The target is a polyprenyl diphosphate synthase from Streptomyces, possibly a single domain of it: MPRSDGHREGSTAVREVFRGALELGLPYLTLYSFSTENWKRSTDEVSELFALCREELRTHRFAQYGVRARWAGSPEGLPEDLVDELLRVQHETRHQTRLTLTLCLNYGGRAELTRAARALAHRAATGQIDPARIHEADLAAQLSLPDLPDVDLLWRTGGEHRVSNFLPWHAAYAELHFTDALWPDTDRRDLWQAVTAYTRRQRRYGSAPRVPEQPRSSAPAPV

The starting binder is a nanobody, numbered sequentially like the target: QVQLQESGGGLVQAGGSLRLSCAASGNISNISFMGWYRQAPGKEREFVAGIGRSGPYYADSVKGRFTISRDNAKNTVYLQMNSLKPEDTAVYYCAAEDRYNNAEYWGQGTQVTVSS

Predicted complex (target, then binder):
């Protein structure tokens, strides 16, 4: 049997977590949808995942919910119609402000950093930047989404305790939250628990008292 | 690094037609998606039509009336607008995005006015 049922249930979990983020008033949500390491899966499995992604992009009304959709990743190896849909949705939603949803599809953090380093090397070779004066901000400006803020909370399901090449620059200071449940068994309550744990850790580590405090990952629970 | 030049706007009576053009120049080898947006006074800019490597895409409000096409030899995208209505009145912007999602580009806009 193909693993397509697991991908469909994983897509349901995406919708549940997405709805939870809206309910919590989170300003940013980033999903690791397909890594560059996932090309090792069978051709059928990869094709099914892309078909699901394509359908979600075509049918979901991001702008209706105030959602700005963004894509981070490489077009290489992706079906051309999927790339077209990613770019279209990105353009269509660019002025929305309620939630910025970033899809990391065909994404690898080491590849992103390598591409940024290559861009800086080219600018130095053409005299556009002095190599002795390159700072962190110069590298950050060459990333795929340079205006994306740093990640406050990185949440990983499935019992594994590692970051797996996900946003190494943006997540350098992120709080880590690991859960044992598999992604397809995840719903909005798991998101609530992750945000609650983050908020409690922030209080215990002495955040300056500011009332009300409104970080992206600590939005009030719905009443 | 990429420049977009719109042309073809103007005044037209309802029921009429216009054809907009957007010529791309500069470092265009990575441009893979081009499209048209419009902005009516007091409203947000909205997607009208786009074309990528696999085919055209249309907003619901213009399906059946507008046709987008691309001439790769001229690096130009066209928007054929038929059966124009007063609600189509807006500034129309050409937009382009490179295949690697590193940059997006906008034209200066061209006014389309549809009189009743």
């Amino acid at each position: 049997m193909p693993r397509s049922d697991g991908h469909r249930e994983g897509s349901t979990a995406v919708r549940e977590v997405f709805r939870g983020a809206l309910e919590l008033g989170l300003p940013y949500l980033t999903l690791y949808s397909f890594s560059t390491e996932n090309w090792k899966r069978s051709t059928d499995e990869v094709s099914e995942l892309f078909a699901l992604c394509r359908e979600e992009l075509r049918t979901h009304r991001f702008a209706q919910y105030g959602v700005r959709a963004r894509w981070a990743g490489s077009p290489e190896g992706l079906p051309e119609d999927l790339v077209d849909e990613l770019l279209r949705v990105q353009h269509e939603t660019r002025h929305q402000t309620r939630l910025t949803l970033t899809l990391c599809l065909n994404y690898g953090g080491r590849a992103e950093l390598t591409r940024a380093a290559r861009a800086l090397a080219h600018r130095a070779a053409t005299g556009q930047i002095d190599p002795a004066r390159i700072h962190e901000a110069d590298l950050a400006a060459q990333l795929s989404l340079p205006d994306l803020p740093d990640v406050d909370l990185l949440w990983r399901t499935g019992g594994e305790h590692r970051v797996s090449n996900f946003l190494p620059w943006h997540a350098a200071y992120a709080e880590l939250h690991f859960t044992d449940a598999l992604w397809p068994d995840t719903d909005r309550r798991d998101l609530w628990q992750a945000v609650t744990a983050y908020t409690r850790r922030q209080r215990r580590y002495g955040s300056a008292p500011r009332v009300p405090e409104q970080p992206r990952s600590s939005a009030p629970a719905p009443v | 690094q990429v420049q977009l030049q719109e042309s073809g706007g103007g005044l037209v009576q309802a029921g009429g037609s216009l054809r907009l053009s957007c010529a791309a120049s500069g470092n265009i080898s990575n441009i893979s998606f081009m499209g048209w947006y419009r902005q009516a006074p007091g409203k947000e800019r909205e997607f009208v039509a786009g074309i990528g490597r696999s085919g055209p895409y249309y907003a619901d409000s213009v399906k059946g009336r507008f046709t987008i096409s691309r001439d790769n030899a001229k690096n130009t995208v066209y928007l054929q607008m038929n059966s124009l209505k007063p609600e189509d009145t807006a500034v129309y912007y050409c937009a382009a995005e490179d295949r690697y999602n590193n940059a997006e580009y906008w034209g200066q806009g061209t006014q389309v006015t549809v009189s009743s």

All structures and binding effects here are computed, and however plausible, none has been measured.

Problem: The binder's Asn102, in CDR3, only grazes the target's Arg115. What does N102F do?

Solution: This variant scores above the starting design and becomes the parent, the best design so far. The ring rests against Arg115 and the target's Ser144, probably adding buried surface.

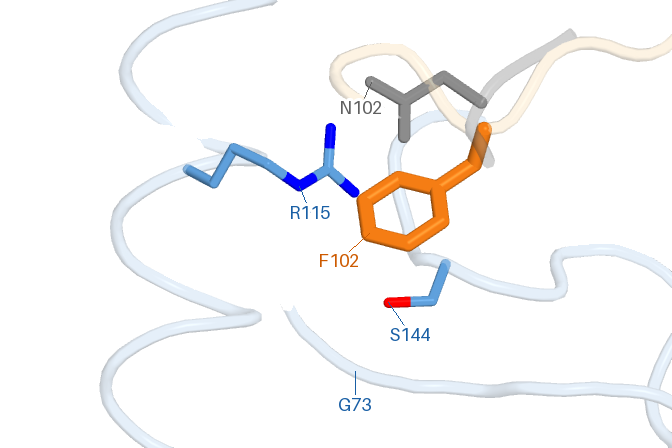
N102F near the target's Gly73, Arg115 and Ser144, with the old side chain gray, the new one orange and target residues blue. Here and below, any dashes link polar atoms that lie close in one sampled model; some don't hold up in repeat predictions, and the text doesn't count them.

Problem: Glu104 in CDR3 lies against the target's His91 and Arg94, forming a salt bridge with the latter. How does E104D fare?

Solution: It scores below the parent, which stays. Aspartate keeps the salt bridge but loses the packing, so length seems to matter alongside charge.

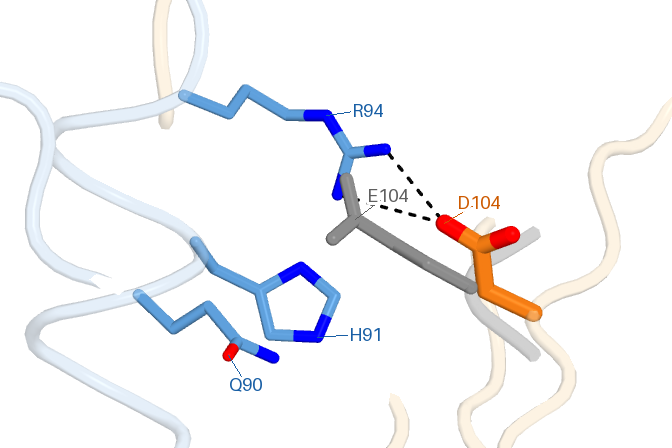
E104D beside the target's Gln90, His91 and Arg94.

Problem: Arg53 in CDR2 touches the target's Glu80, and its backbone hydrogen-bonds to the target's Asp84. What follows from R53D?

Solution: The variant scores far below the parent and is dropped. No reliable binding pose emerges, plausibly because the new carboxylate repels these two acidic residues.

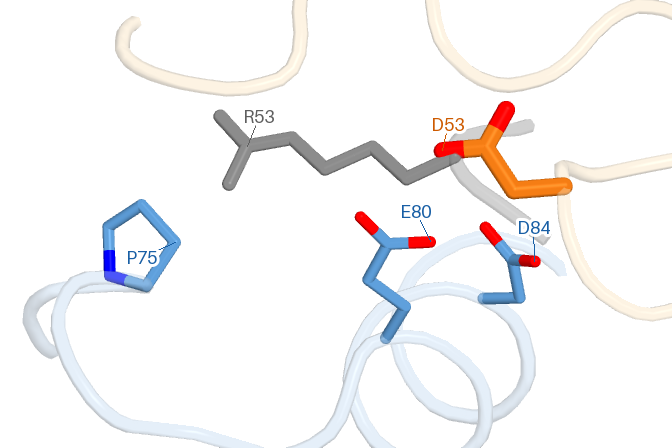
R53D with the target's Pro75, Glu80 and Asp84.

Problem: The binder's Phe102 leans on the target's Arg115 and Ser144. What happens with F102V?

Solution: The parent stays, scoring far above this variant. Valine makes no lasting contact with the target, and probably can neither reach like a ring nor compensate with hydrogen bonds.

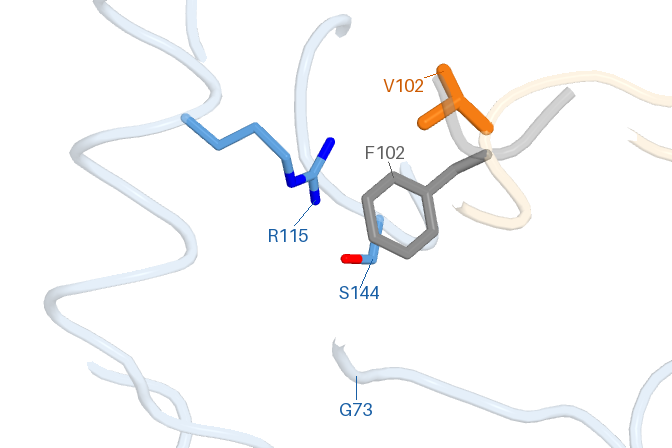
F102V near the target's Gly73, Arg115 and Ser144.

Problem: Tyr57 in CDR2 touches and hydrogen-bonds to the target's Asp84. What does removing its hydroxyl with Y57F do?

Solution: The variant scores above the parent and replaces it. The ring now lies against the target's Arg88, and the framework's Tyr37 and Phe47 gain packing against the target's Arg94 and His91, respectively. Losing the hydroxyl may let the binder settle better along this helix.

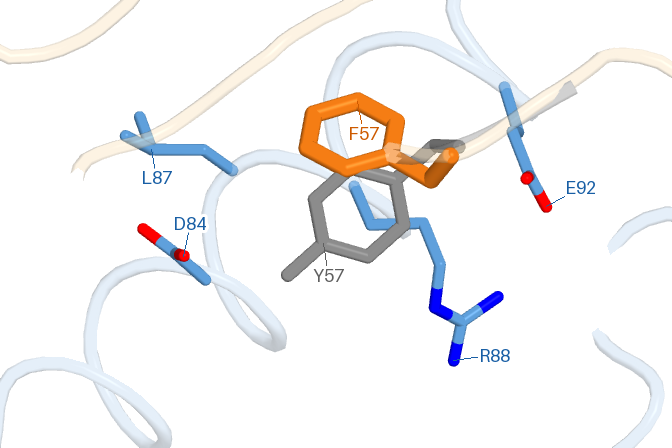
Y57F with the target's Asp84, Leu87, Arg88 and Glu92, the old binder overlaid on the new pose.

Problem: Phe33 in CDR1 rests against the target's His91. How does F33G compare?

Solution: It scores below the parent and is discarded. Glycine just brushes the target's Leu87, and the loss of the ring against His91 is the likely cost.

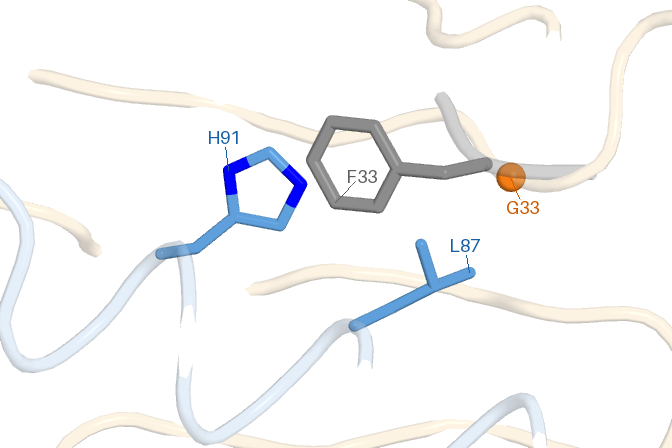
F33G facing the target's Leu87 and His91.

Problem: The binder's Phe57 lies along the target's Arg88. What is the effect of F57V?

Solution: This variant scores far below the parent, so phenylalanine stays. Valine still touches Arg88, and the contacts alone hardly explain the drop. A flat ring may cover the arginine better.

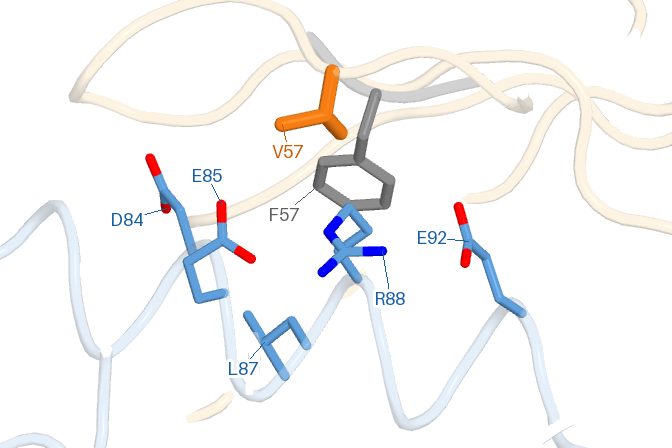
F57V near the target's Asp84, Leu87, Arg88 and Glu92.

Problem: Gly52 in CDR2 makes only faint contact with the target's Asp84. What comes of G52V?

Solution: Scoring above the parent, this variant takes its place. Valine meets the target's Asp84 and Leu87, apparently filling a gap, while the binder's Phe57 gains contact with the target's His91 and Glu92.

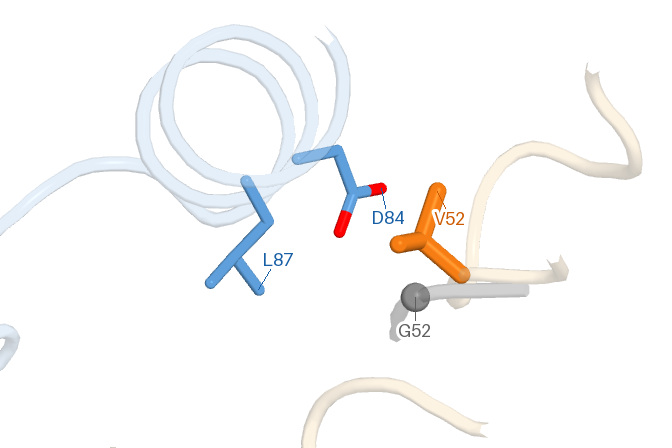
G52V beside the target's Asp84 and Leu87.

Problem: Tyr100 in CDR3 sits against Pro75 in a target loop. How does Y100I do?

Solution: It scores level with the parent, which is kept. Isoleucine hardly reaches Pro75, suggesting that this contact contributes little.

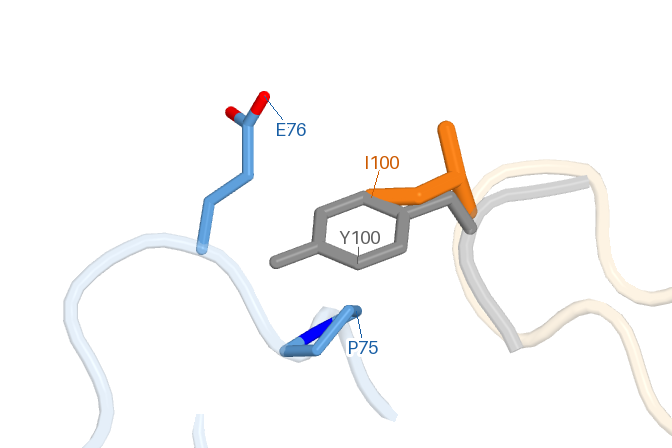
Y100I near the target's Pro75 and Glu76.

Problem: The binder's Phe102 now touches the target's Gly73, Arg115 and Ser144. What happens when F102N restores the original residue?

Solution: The two designs score about the same, and Phe102 stays. Asparagine now touches Ser144 and hydrogen-bonds to the target backbone at Leu143 and Ser144. These bonds, absent at the start, may offset the lost ring, so a mutation's value can depend on the rest of the design.

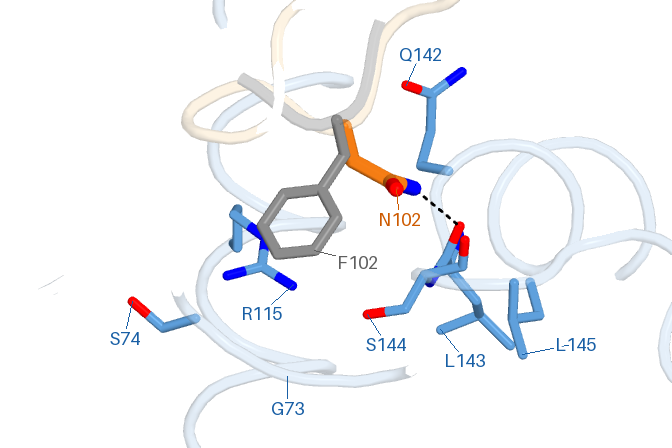
F102N with the target's Gly73, Arg115, Leu143 and Ser144.

Problem: The binder's Phe33 still contacts the target's His91. What does F33V do?

Solution: The variant scores far below the parent and is set aside. Valine touches both Leu87 and His91 on the target, yet apparently cannot stand in for a ring. The contacts do not explain why it costs more than glycine did.

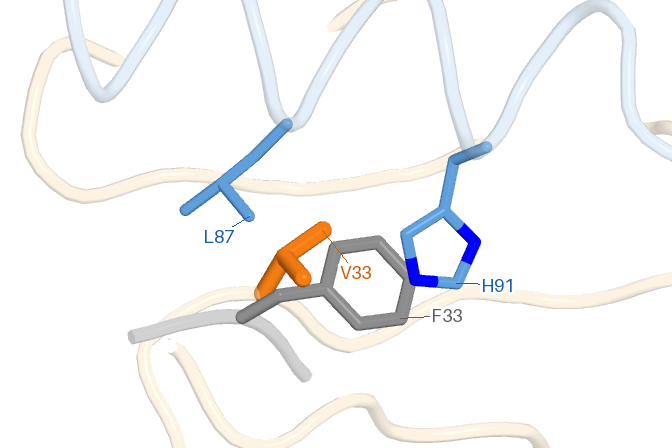
F33V facing the target's Leu87 and His91.

Problem: The binder's Phe102 lies against the target's Gly73, Arg115 and Ser144. What does adding a hydroxyl with F102Y do?

Solution: It scores on a par with the parent, which remains. Tyrosine keeps these contacts and hydrogen-bonds to the target backbone at Gly73 and Ser74. The new bonds may only repay the cost of taking those groups out of water.

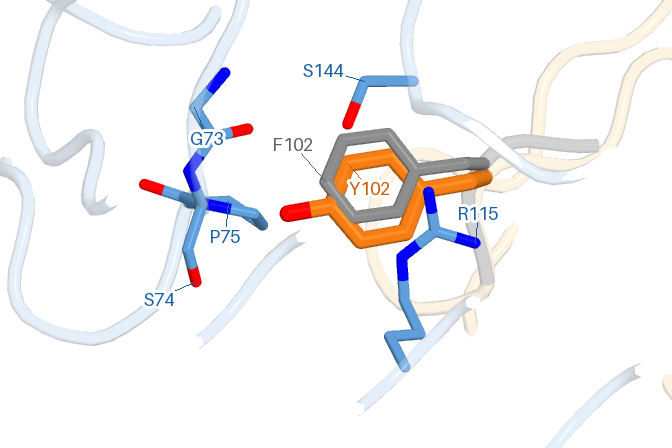
F102Y with the target's Gly73, Ser74, Arg115 and Ser144.

Problem: The binder's Phe33 meets the target's His91 with its ring. How does F33Y fare?

Solution: The variant scores about even with the parent and is not adopted. Tyrosine holds the same contact, which suggests that the ring is what counts.

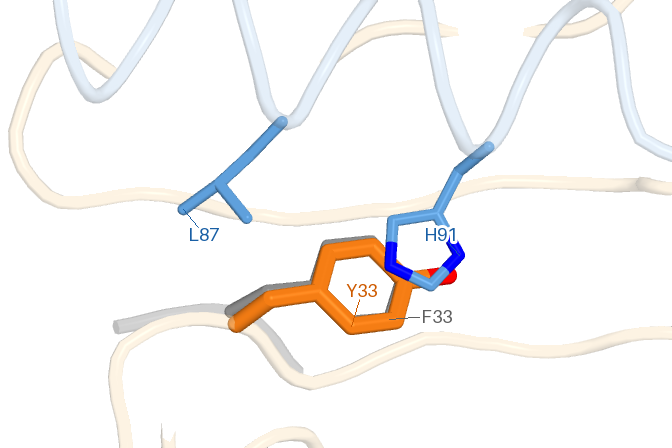
F33Y beside the target's Leu87 and His91.

Problem: Arg99 in CDR3 touches the target's Trp71 and Pro75 and hydrogen-bonds to the target backbone at Trp71 and Gly73. What follows from R99V?

Solution: The parent stays, as the two score much alike. Valine loses the hydrogen bonds but keeps the packing and adds the target's Leu87. Nonpolar contact seems a fair exchange here.

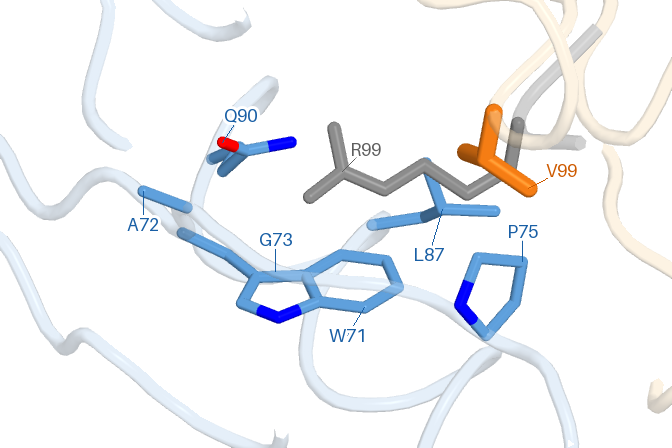
R99V among the target's Trp71, Gly73, Pro75 and Leu87.

Problem: With the binder's Arg99 making those same contacts, what does R99D do?

Solution: It scores below the parent and is left behind. Aspartate touches the target's Trp71 and Pro75 without the hydrogen bonds. A negative charge probably sits poorly among nonpolar side chains and backbone carbonyls.

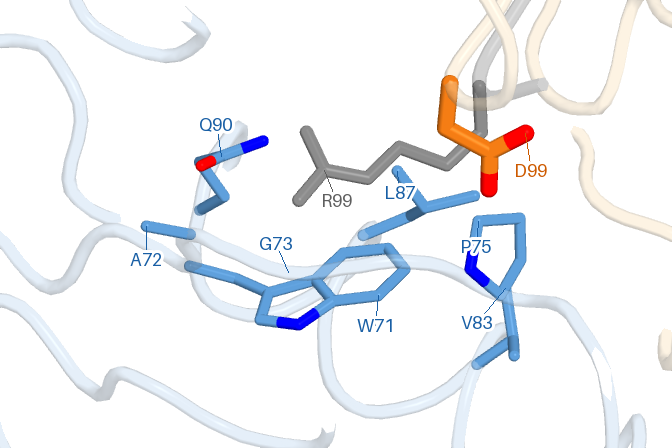
R99D among the target's Trp71, Gly73, Pro75 and Leu87.

Problem: Ser54 in CDR2 touches the target's Asp84 and hydrogen-bonds to it through both side chain and backbone. What is the effect of S54K?

Solution: This variant scores far below the parent, so serine stays. Lysine keeps the backbone bond and forms a salt bridge with the target's Glu80, but the side-chain bond to Asp84 is gone. The pose shifts, and the binder's Phe47 leaves the target's His91 and Glu92. The salt bridge apparently cannot repay that disruption.

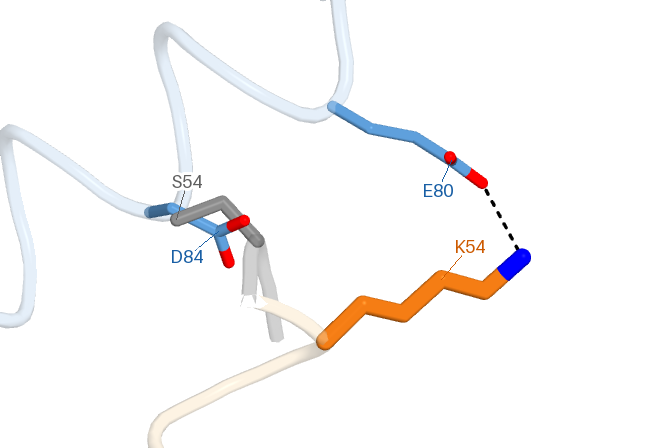
S54K with the target's Glu80 and Asp84, the old binder overlaid on the new pose.

Problem: The binder's Phe33 lies against the target's His91. How does the polar mutation F33N compare?

Solution: The parent scores far above it and is retained. Asparagine touches the target's Leu87 and hydrogen-bonds to His91, while the binder's Glu97 loses its own bond to that histidine. An exchanged hydrogen bond seems a poor substitute for aromatic packing.

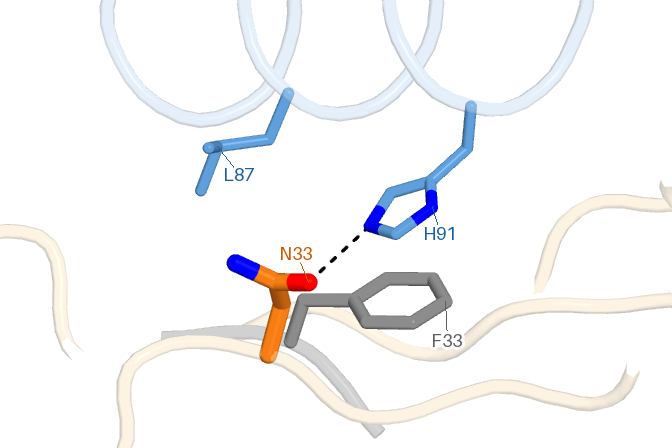
F33N facing the target's Leu87 and His91.

The best design carries N102F, Y57F and G52V, scores far above the start and has a confidently predicted interface: QVQLQESGGGLVQAGGSLRLSCAASGNISNISFMGWYRQAPGKEREFVAGIVRSGPFYADSVKGRFTISRDNAKNTVYLQMNSLKPEDTAVYYCAAEDRYNFAEYWGQGTQVTVSS

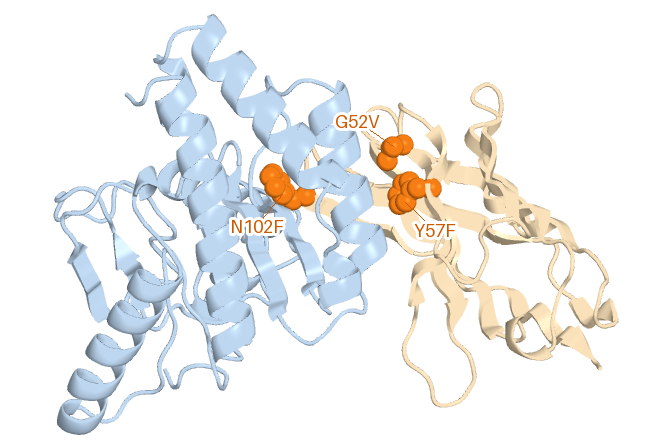
The final complex, with the target pale blue, the binder pale orange and the side chains that differ from the start as orange spheres.

The predictions favor a binder that covers the target's helical face from Glu80 to Arg94. On the binder, they favor phenylalanine or tyrosine at 33 against the target's His91, phenylalanine at 57 against Arg88, valine at 52 against Asp84 and Leu87, and a small hydrogen-bonding serine at 54 for Asp84. The binder's Arg53 suits the acidic surface around the target's Glu80, and its Glu104 suits Arg94. The binder's Tyr37, Phe47 and Glu97 also contact this helix, but were not varied.

The CDR3 positions facing the target's loops are more tolerant. Binder position 99 accepts arginine or valine, and 100 accepts tyrosine or isoleucine. In the final design, 102 accepts an aromatic ring or a hydrogen-bonding asparagine.

The predictions disfavor aspartate at binder positions 53, 99 and 104, lysine at 54, valine at 57 or 102, and loss of the ring at 33. A new salt bridge or hydrogen bond is not, by itself, enough to improve predicted binding.